# Designing a minibinder for an Acidobacteriota peptidase-domain protein

The target is the Peptidase S24/S26A/S26B/S26C domain-containing protein from Acidobacteriota bacterium.

Target sequence: MESTKSGNFTGFPSPAEEYRQAELNLQNLLVRSPLSTFFVRFEGDAMNGEKIFDQDLLIIERGEEYLDGQIVMAFINGQRLIRKLRRSEEGLWLCPANERYAEIAITEDVQIFGRVIHSITHHLRKFRDIRERPVC

Starting minibinder: NNYSSGGHEARVTDELLEGLFKKDVRQIKTAEDAQENVEFLKELMPGDDSPLAKKYIAELEQIKKELEAQ

Co-folded model of the target and the binder:
Amino acid sequence: MESTKSGNFTGFPSPAEEYRQAELNLQNLLVRSPLSTFFVRFEGDAMNGEKIFDQDLLIIERGEEYLDGQIVMAFINGQRLIRKLRRSEEGLWLCPANERYAEIAITEDVQIFGRVIHSITHHLRKFRDIRERPVC
Amino acid sequence: NNYSSGGHEARVTDELLEGLFKKDVRQIKTAEDAQENVEFLKELMPGDDSPLAKKYIAELEQIKKELEAQ
């Protein structure tokens, strides 16, 4: 089709342009407290049952209090772990979402660094040393 | 039962550190907030030998000094 066909509204904005949605900003949508929020890459399989998978991007919010049922990042025995916080008659526990791993009793040696408020799974194949060619 | 697969399950990459620093610096209004971020980075990466994390800690300490001079 030639671009010179008459009848086109050249120079007029379409009605859709006047009702354009506000710009979506993922940080504003997902982050409540920018100074207390950070991101980590999850590695491992301990939380599959909570739909947190290897290589997911996690959004972590720092806080002073953590509640039963929240998924937290904790530092234990030189390791940063992601676990679900659970209260029981025996005390507070860090629980995996995978039967391969045991629960951990929270003691003085456990430091909680924040709660996971979002997890984002990447579904595209990772680029390595071979450039991906775009498909038209 | 083993409680972990060994090693860290949460990794802070250089890309993520860069995102954190740029965002946090723009919103730091007090010397106390700057110091809290210094301590946070030290606690997040204890014993990690990250030149980028050390650079950001030094920059946050400088911002703290500038805010204290106000």

Every structure and outcome here comes from computation, and none has been measured in an experiment.

## 1. G6→L

Will the target be bound less tightly after the binder mutation G6→L?

Yes, less tightly, according to the prediction, so the starting design remains the running best. G6 sits in the binder's N-terminal loop and only grazes target Q79. With leucine there, the binder cannot be placed reliably. The loop may need glycine's small size or its freedom to bend.

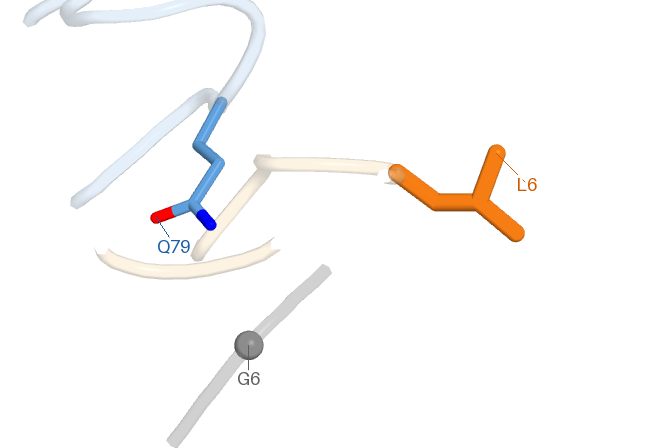
G6→L laid onto the earlier design's pose near target Q79, with the old side chain gray, the new one orange and the target blue. Each close-up shows one of several predicted models, with close polar atoms joined by dashes; the text goes by what most predictions agree on, which may be fewer bonds.

## 2. E9→I

How does the E9→I variant compare with the running best in affinity for the target?

It is predicted to fall far short and is dropped. In the binder's loop, E9 forms a salt bridge with target R83, rests against F42 and L81, and hydrogen-bonds to the target backbone at E43, R80 and I82. The variant has no dependable pose, probably because isoleucine offers neither a charge nor a side-chain hydrogen bond.

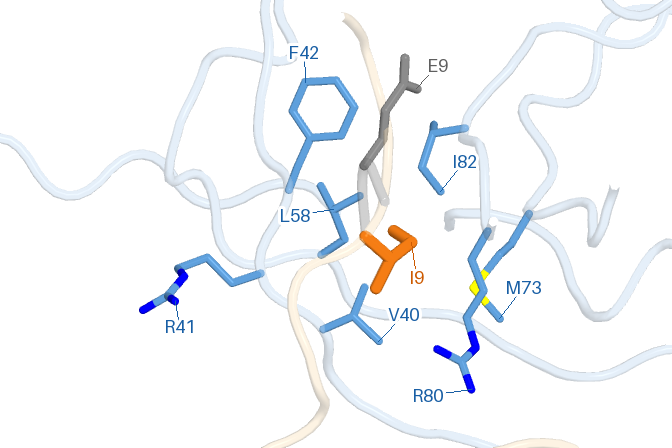
E9→I among target residues including F42, M73, R80 and I82.

## 3. P46→K

Does P46→K weaken binding?

No, it greatly strengthens predicted binding, and this variant becomes the running best. Binder position 46 follows helix 2, and both proline and lysine lie against target F75. Elsewhere, binder K23 gains a hydrogen bond to the backbone of target P34. Removing the rigid proline may let the binder settle better, though the local contact does not explain the gain.

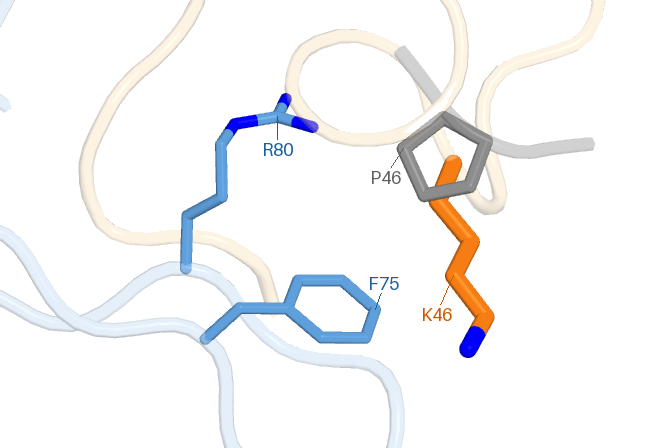
P46→K beside target F75 and R80.

## 4. H8→D

Is the H8→D variant a weaker or stronger partner for the target?

Much weaker, the modelling suggests, so H8 stays. This binder loop residue leans on target Q79 and R80 and hydrogen-bonds to the R80 backbone. With aspartate, no trustworthy arrangement emerges. One plausible reason is that a carboxylate, unlike histidine, cannot donate a hydrogen bond to a backbone carbonyl.

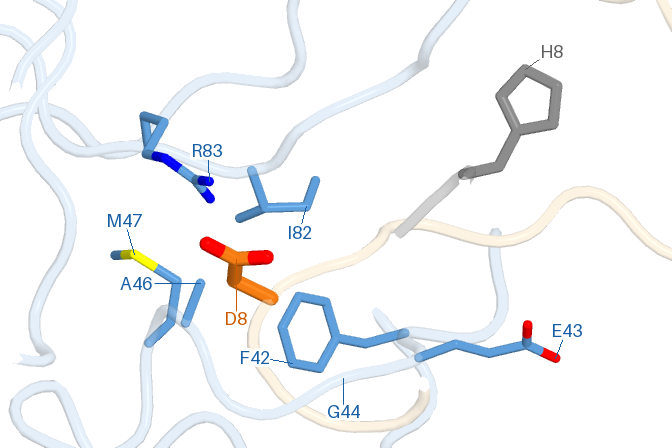
H8→D laid onto the earlier design's pose, with target residues including F42, E43, I82 and R83.

## 5. L16→N

True or false: compared with the running best, L16→N changes binding very little.

False; predicted binding deteriorates sharply, and the mutation is discarded. L16, in binder helix 1, nestles against target F39, V40 and L57, of which asparagine retains only F39. A polar amide seems ill suited to this greasy patch. Binder K23 also loses its bond to target P34, and new contacts from binder I28 to target L35 and binder N37 to target R62 do not compensate.

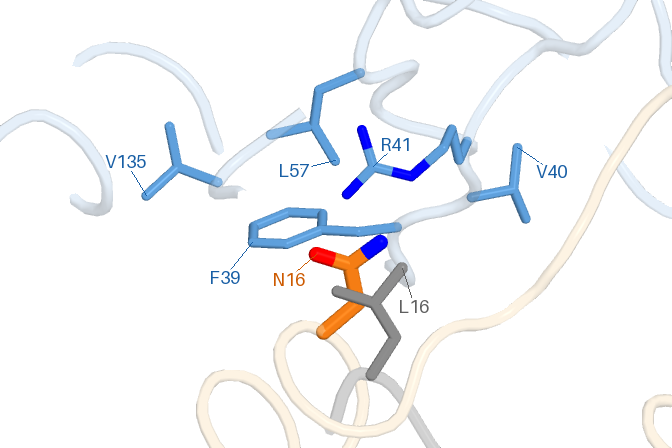
L16→N with target residues including F39, V40 and L57.

## 6. E9→K

Would E9→K hurt how this binder sticks to the target?

Yes, it is predicted to hurt badly, so the running best is unchanged. The binder's glutamate pairs with target R83, whereas lysine would bring a positive charge toward that arginine. Repulsion is a reasonable inference, but the variant's position is too uncertain for its contacts to be read.

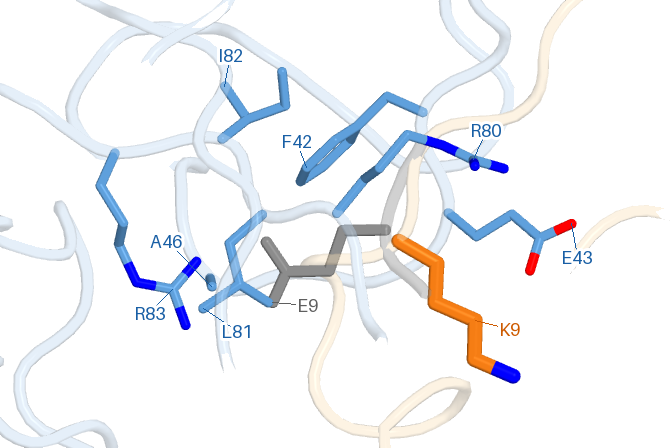
E9→K near target F42, E43, L81 and R83.

## 7. L20→V

Will the target be bound less tightly after L20→V?

Yes, far less tightly in the prediction, and leucine is retained. L20, in binder helix 1, contacts target F38. Valine touches both F38 and F39, so touching more of the target is no guarantee of improvement. Binder K23 loses its hydrogen bond to target P34, suggesting that the shorter, β-branched side chain alters how the helix sits.

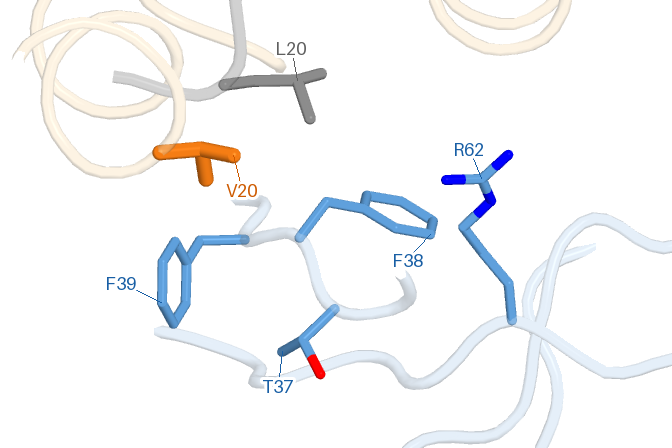
L20→V beside target T37, F38, F39 and R62.

## 8. F40→E

How does the affinity of the F40→E variant compare with that of the running best?

Its computed affinity is far lower, and it is set aside. From binder helix 2, F40 presses against target F38, R62 and F113. Glutamate merely brushes R62 and forms no salt bridge, despite the opposite charges. This site appears to value a broad nonpolar surface over a possible charge pair.

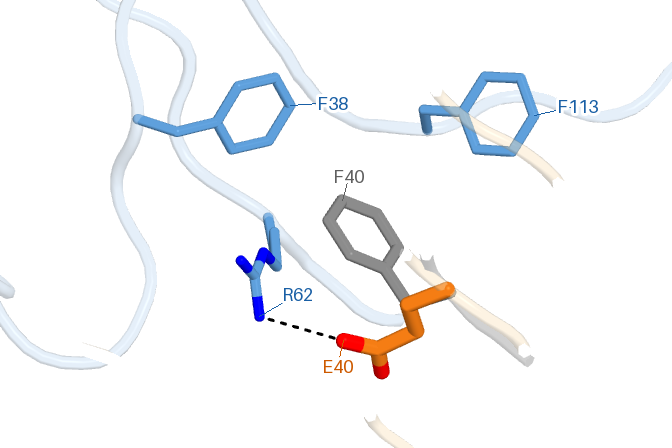
F40→E with target F38, R62 and F113.

## 9. D48→E

Does D48→E weaken binding?

No, predicted binding looks unaffected, and the running best keeps D48. In the binder loop after helix 2, either acid forms a salt bridge with target R80, whose flexible side chain presumably accommodates the extra length. Binder F40 loses contact with target F113 at no evident cost.

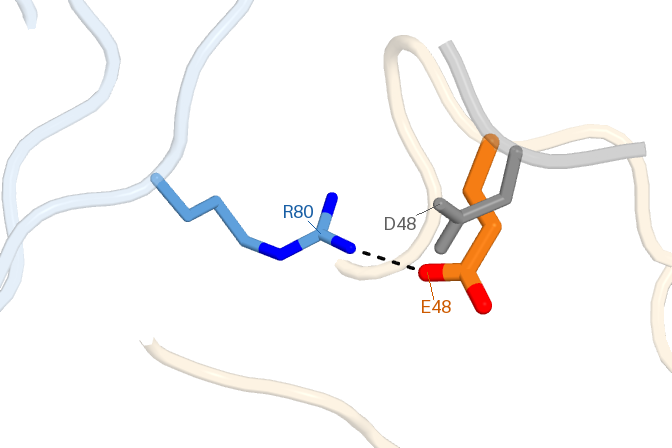
D48→E next to target R80.

## 10. L44→A

Is the L44→A variant a weaker or stronger partner for the target?

It is modelled as much weaker and goes no further. L44, in binder helix 2, sits against target F38 while its backbone hydrogen-bonds to target R80. Alanine preserves the bond but no longer reaches F38. Binder S4, L20 and K23 also lose their respective contacts with target L81, F38 and P34, so the missing bulk may loosen the wider interface.

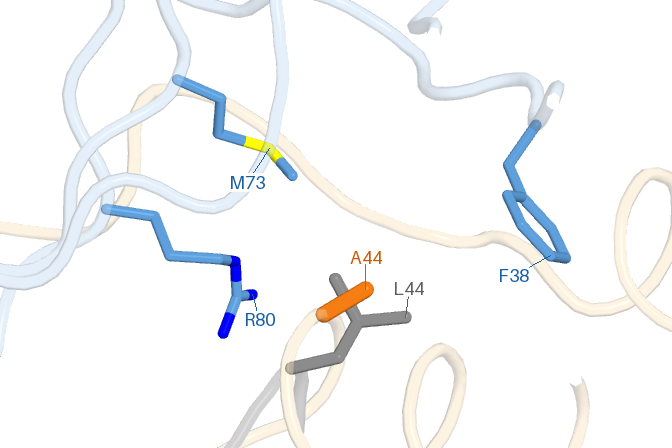
L44→A near target F38, M73 and R80.

## 11. L16→F

True or false: L16→F leaves binding much as it is in the running best.

False; computed binding is far weaker, so L16 remains. Phenylalanine keeps target F39 and reaches F38, but gives up V40 and L57. Along helix 1, binder L20, K23 and Q27 lose contacts with target F38, P34 and L35, respectively. Taken with the asparagine result, this suggests that the patch needs leucine's shape as well as its hydrophobicity.

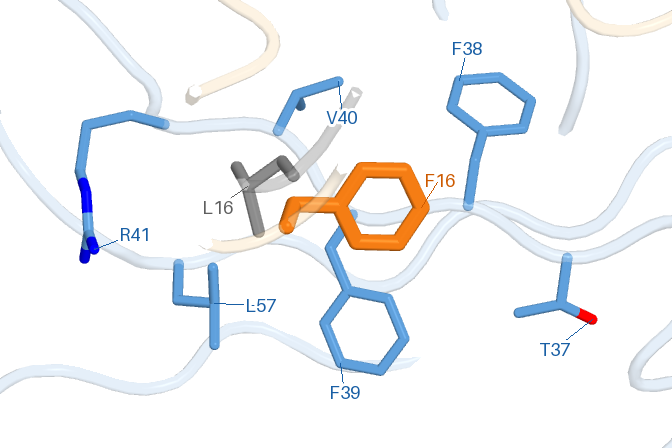
L16→F among target residues including F38, F39, V40 and L57.

## 12. E9→Y

Would E9→Y hurt the binder's hold on the target?

Yes, a large loss is expected, and the variant is rejected. As with isoleucine and lysine, no convincing bound structure is found. Tyrosine can form hydrogen bonds, but it is bulky and neutral. All three replacements remove the carboxylate that pairs with target R83, a likely common cause.

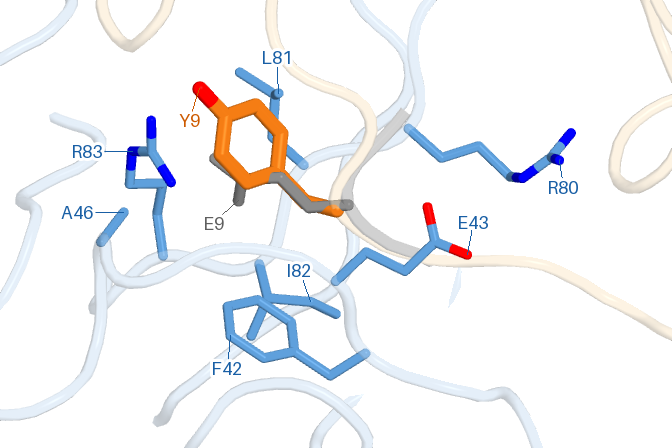
E9→Y near target F42, E43, L81 and R83.

## 13. F40→W

Will the target be held less tightly after F40→W?

Yes, much less tightly by prediction, so F40 stays. Tryptophan still meets target F38 and R62 but misses F113, and binder K23 loses its bond to target P34. Since the F113 contact disappears harmlessly with D48→E, the likelier problem is that the larger ring system disturbs the binder's seating.

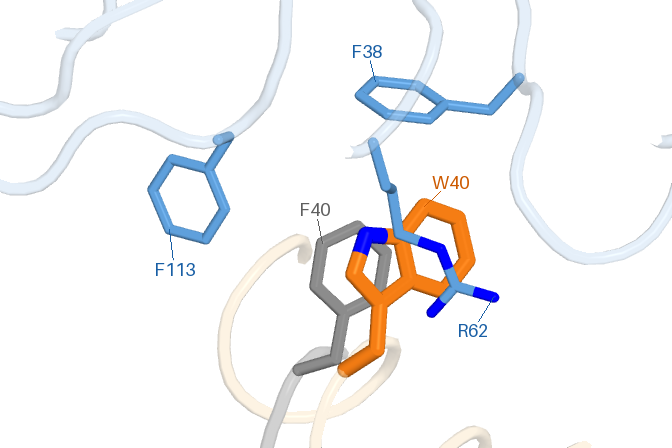
F40→W with target F38, R62 and F113.

## 14. Q27→Y

How does the Q27→Y variant compare with the running best in affinity?

It is predicted to outperform it and becomes the new running best, carrying P46→K along. In binder helix 1, both glutamine and tyrosine lie against target L35. An aromatic ring plausibly covers that leucine better than a polar amide does. The gain comes even though binder F40 parts from target F113.

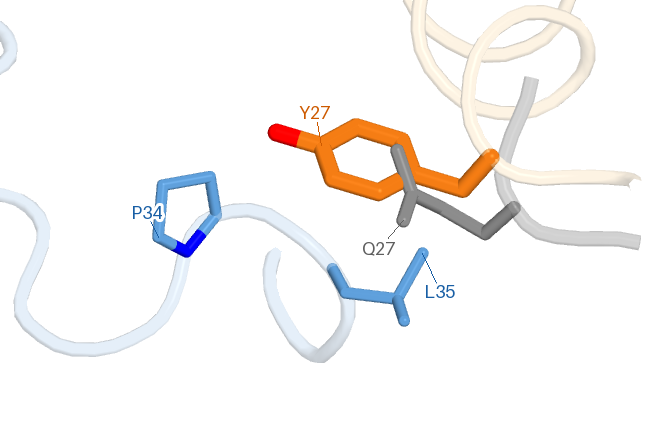
Q27→Y beside target P34 and L35.

## 15. V12→I

Does V12→I weaken binding?

No, modelled binding is about the same, and the mutation is not carried forward. V12, in the binder's N-terminal loop, only skims target V40 and R80, while isoleucine fits against both. Binder A10 gains contact with target R80, and binder F40 with target F113. Losses may offset these gains: binder S5 leaves target Y101, and binder E43 drops a hydrogen bond to target Q111.

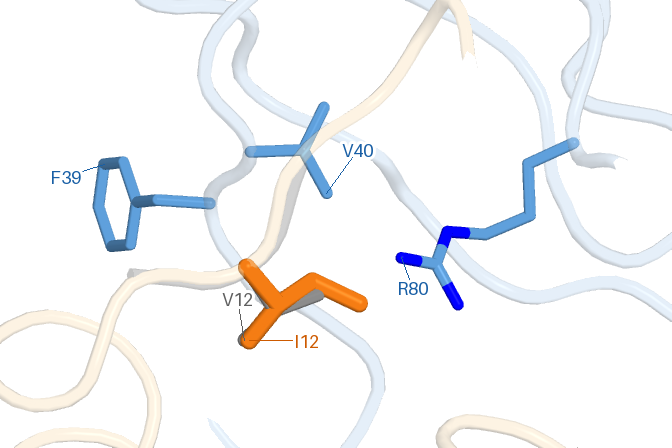
V12→I near target F39, V40 and R80.

## 16. N2→T

Is the N2→T variant a weaker or stronger partner for the target?

Apparently neither, going by the prediction, so N2 is kept. Near the binder's N-terminus, both residues make the same backbone-to-backbone hydrogen bond with target A102, which probably explains the tolerance. Contacts from binder S5 to target Y101 and binder E43 to target Q111 lapse with little apparent effect.

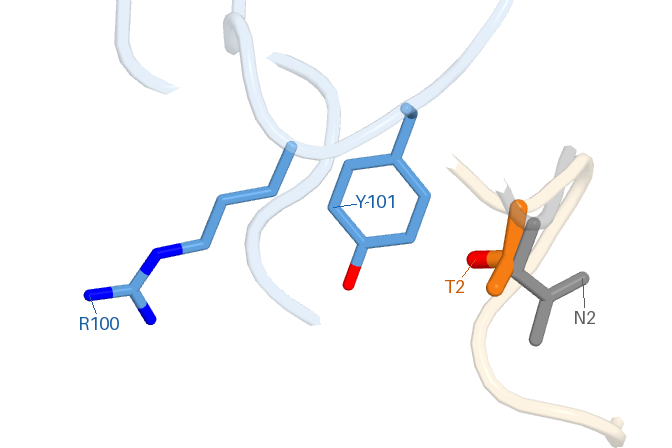
N2→T next to target R100 and Y101.

## 17. H8→Q

True or false: compared with the running best, H8→Q changes binding very little.

True, as computed, and the running best stands. Like histidine, glutamine contacts target Q79 and hydrogen-bonds to the R80 backbone, and it adds a bond to the backbone of target G78. It no longer rests against R80, but binder A10 now does, and binder K46 hydrogen-bonds to target Q111. Given the aspartate result, this position seems to need a hydrogen-bond donor more than a ring.

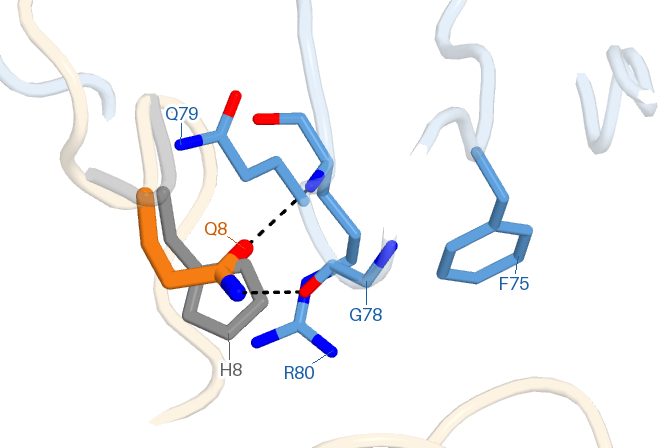
H8→Q with target F75, G78, Q79 and R80.

## 18. L44→M

Would L44→M hurt how the binder sticks to the target?

Yes, it is predicted to hurt, and leucine stays. Methionine maintains contact with target F38 but loses the backbone hydrogen bond to target R80, which binder K46 takes up. Binder S5 also slips off target Y101. With alanine apparently too small and methionine perhaps too flexible, leucine's branched bulk looks the best fit of the three.

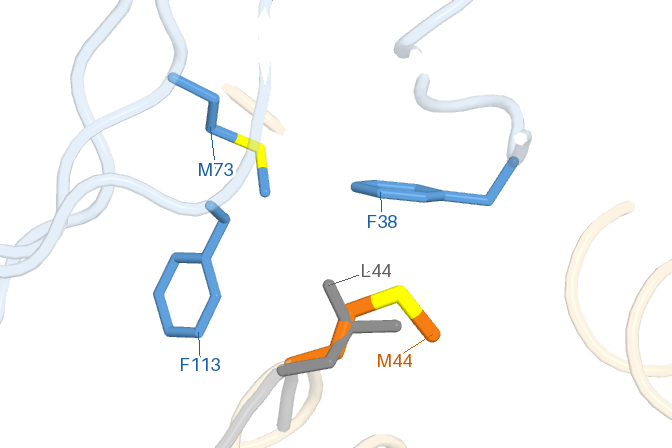
L44→M near target F38, M73 and F113.

## The overall best design

The best design combines P46→K and Q27→Y. It is predicted to bind far better than the starting design, and its interface is modelled with confidence.

Final sequence: NNYSSGGHEARVTDELLEGLFKKDVRYIKTAEDAQENVEFLKELMKGDDSPLAKKYIAELEQIKKELEAQ

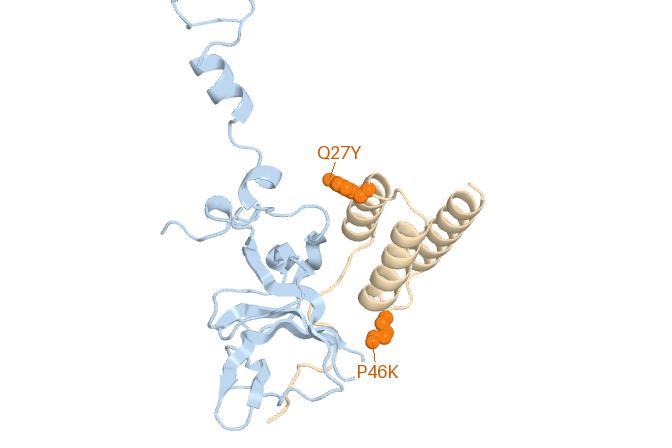
The final complex, with the target pale blue, the binder pale orange and the changed side chains, Y27 and K46, as orange spheres.

## What this target wants from a binder

In the binder's N-terminal loop, the predictions favor polar groups matched to the target's strands: glutamate at 9 for target R83, and histidine or glutamine at 8 for the backbone of target R80. Glycine is preferred to leucine at 6, while positions 2 and 12 tolerate the modest changes tried.

On the binder's helices, they favor closely fitted hydrophobic side chains: L16 against target F39, V40 and L57, and binder L20, F40 and L44 around target F38. They also favor tyrosine over glutamine at 27, facing target L35, and lysine over proline at loop position 46, beside target F75. Either acid at 48 pairs with target R80.

The predictions argue against removing the binder's E9 carboxylate, placing aspartate at 8, putting polar residues at 16 or 40, and reshaping the helices' main hydrophobic side chains, where smaller and larger replacements alike are expected to weaken binding.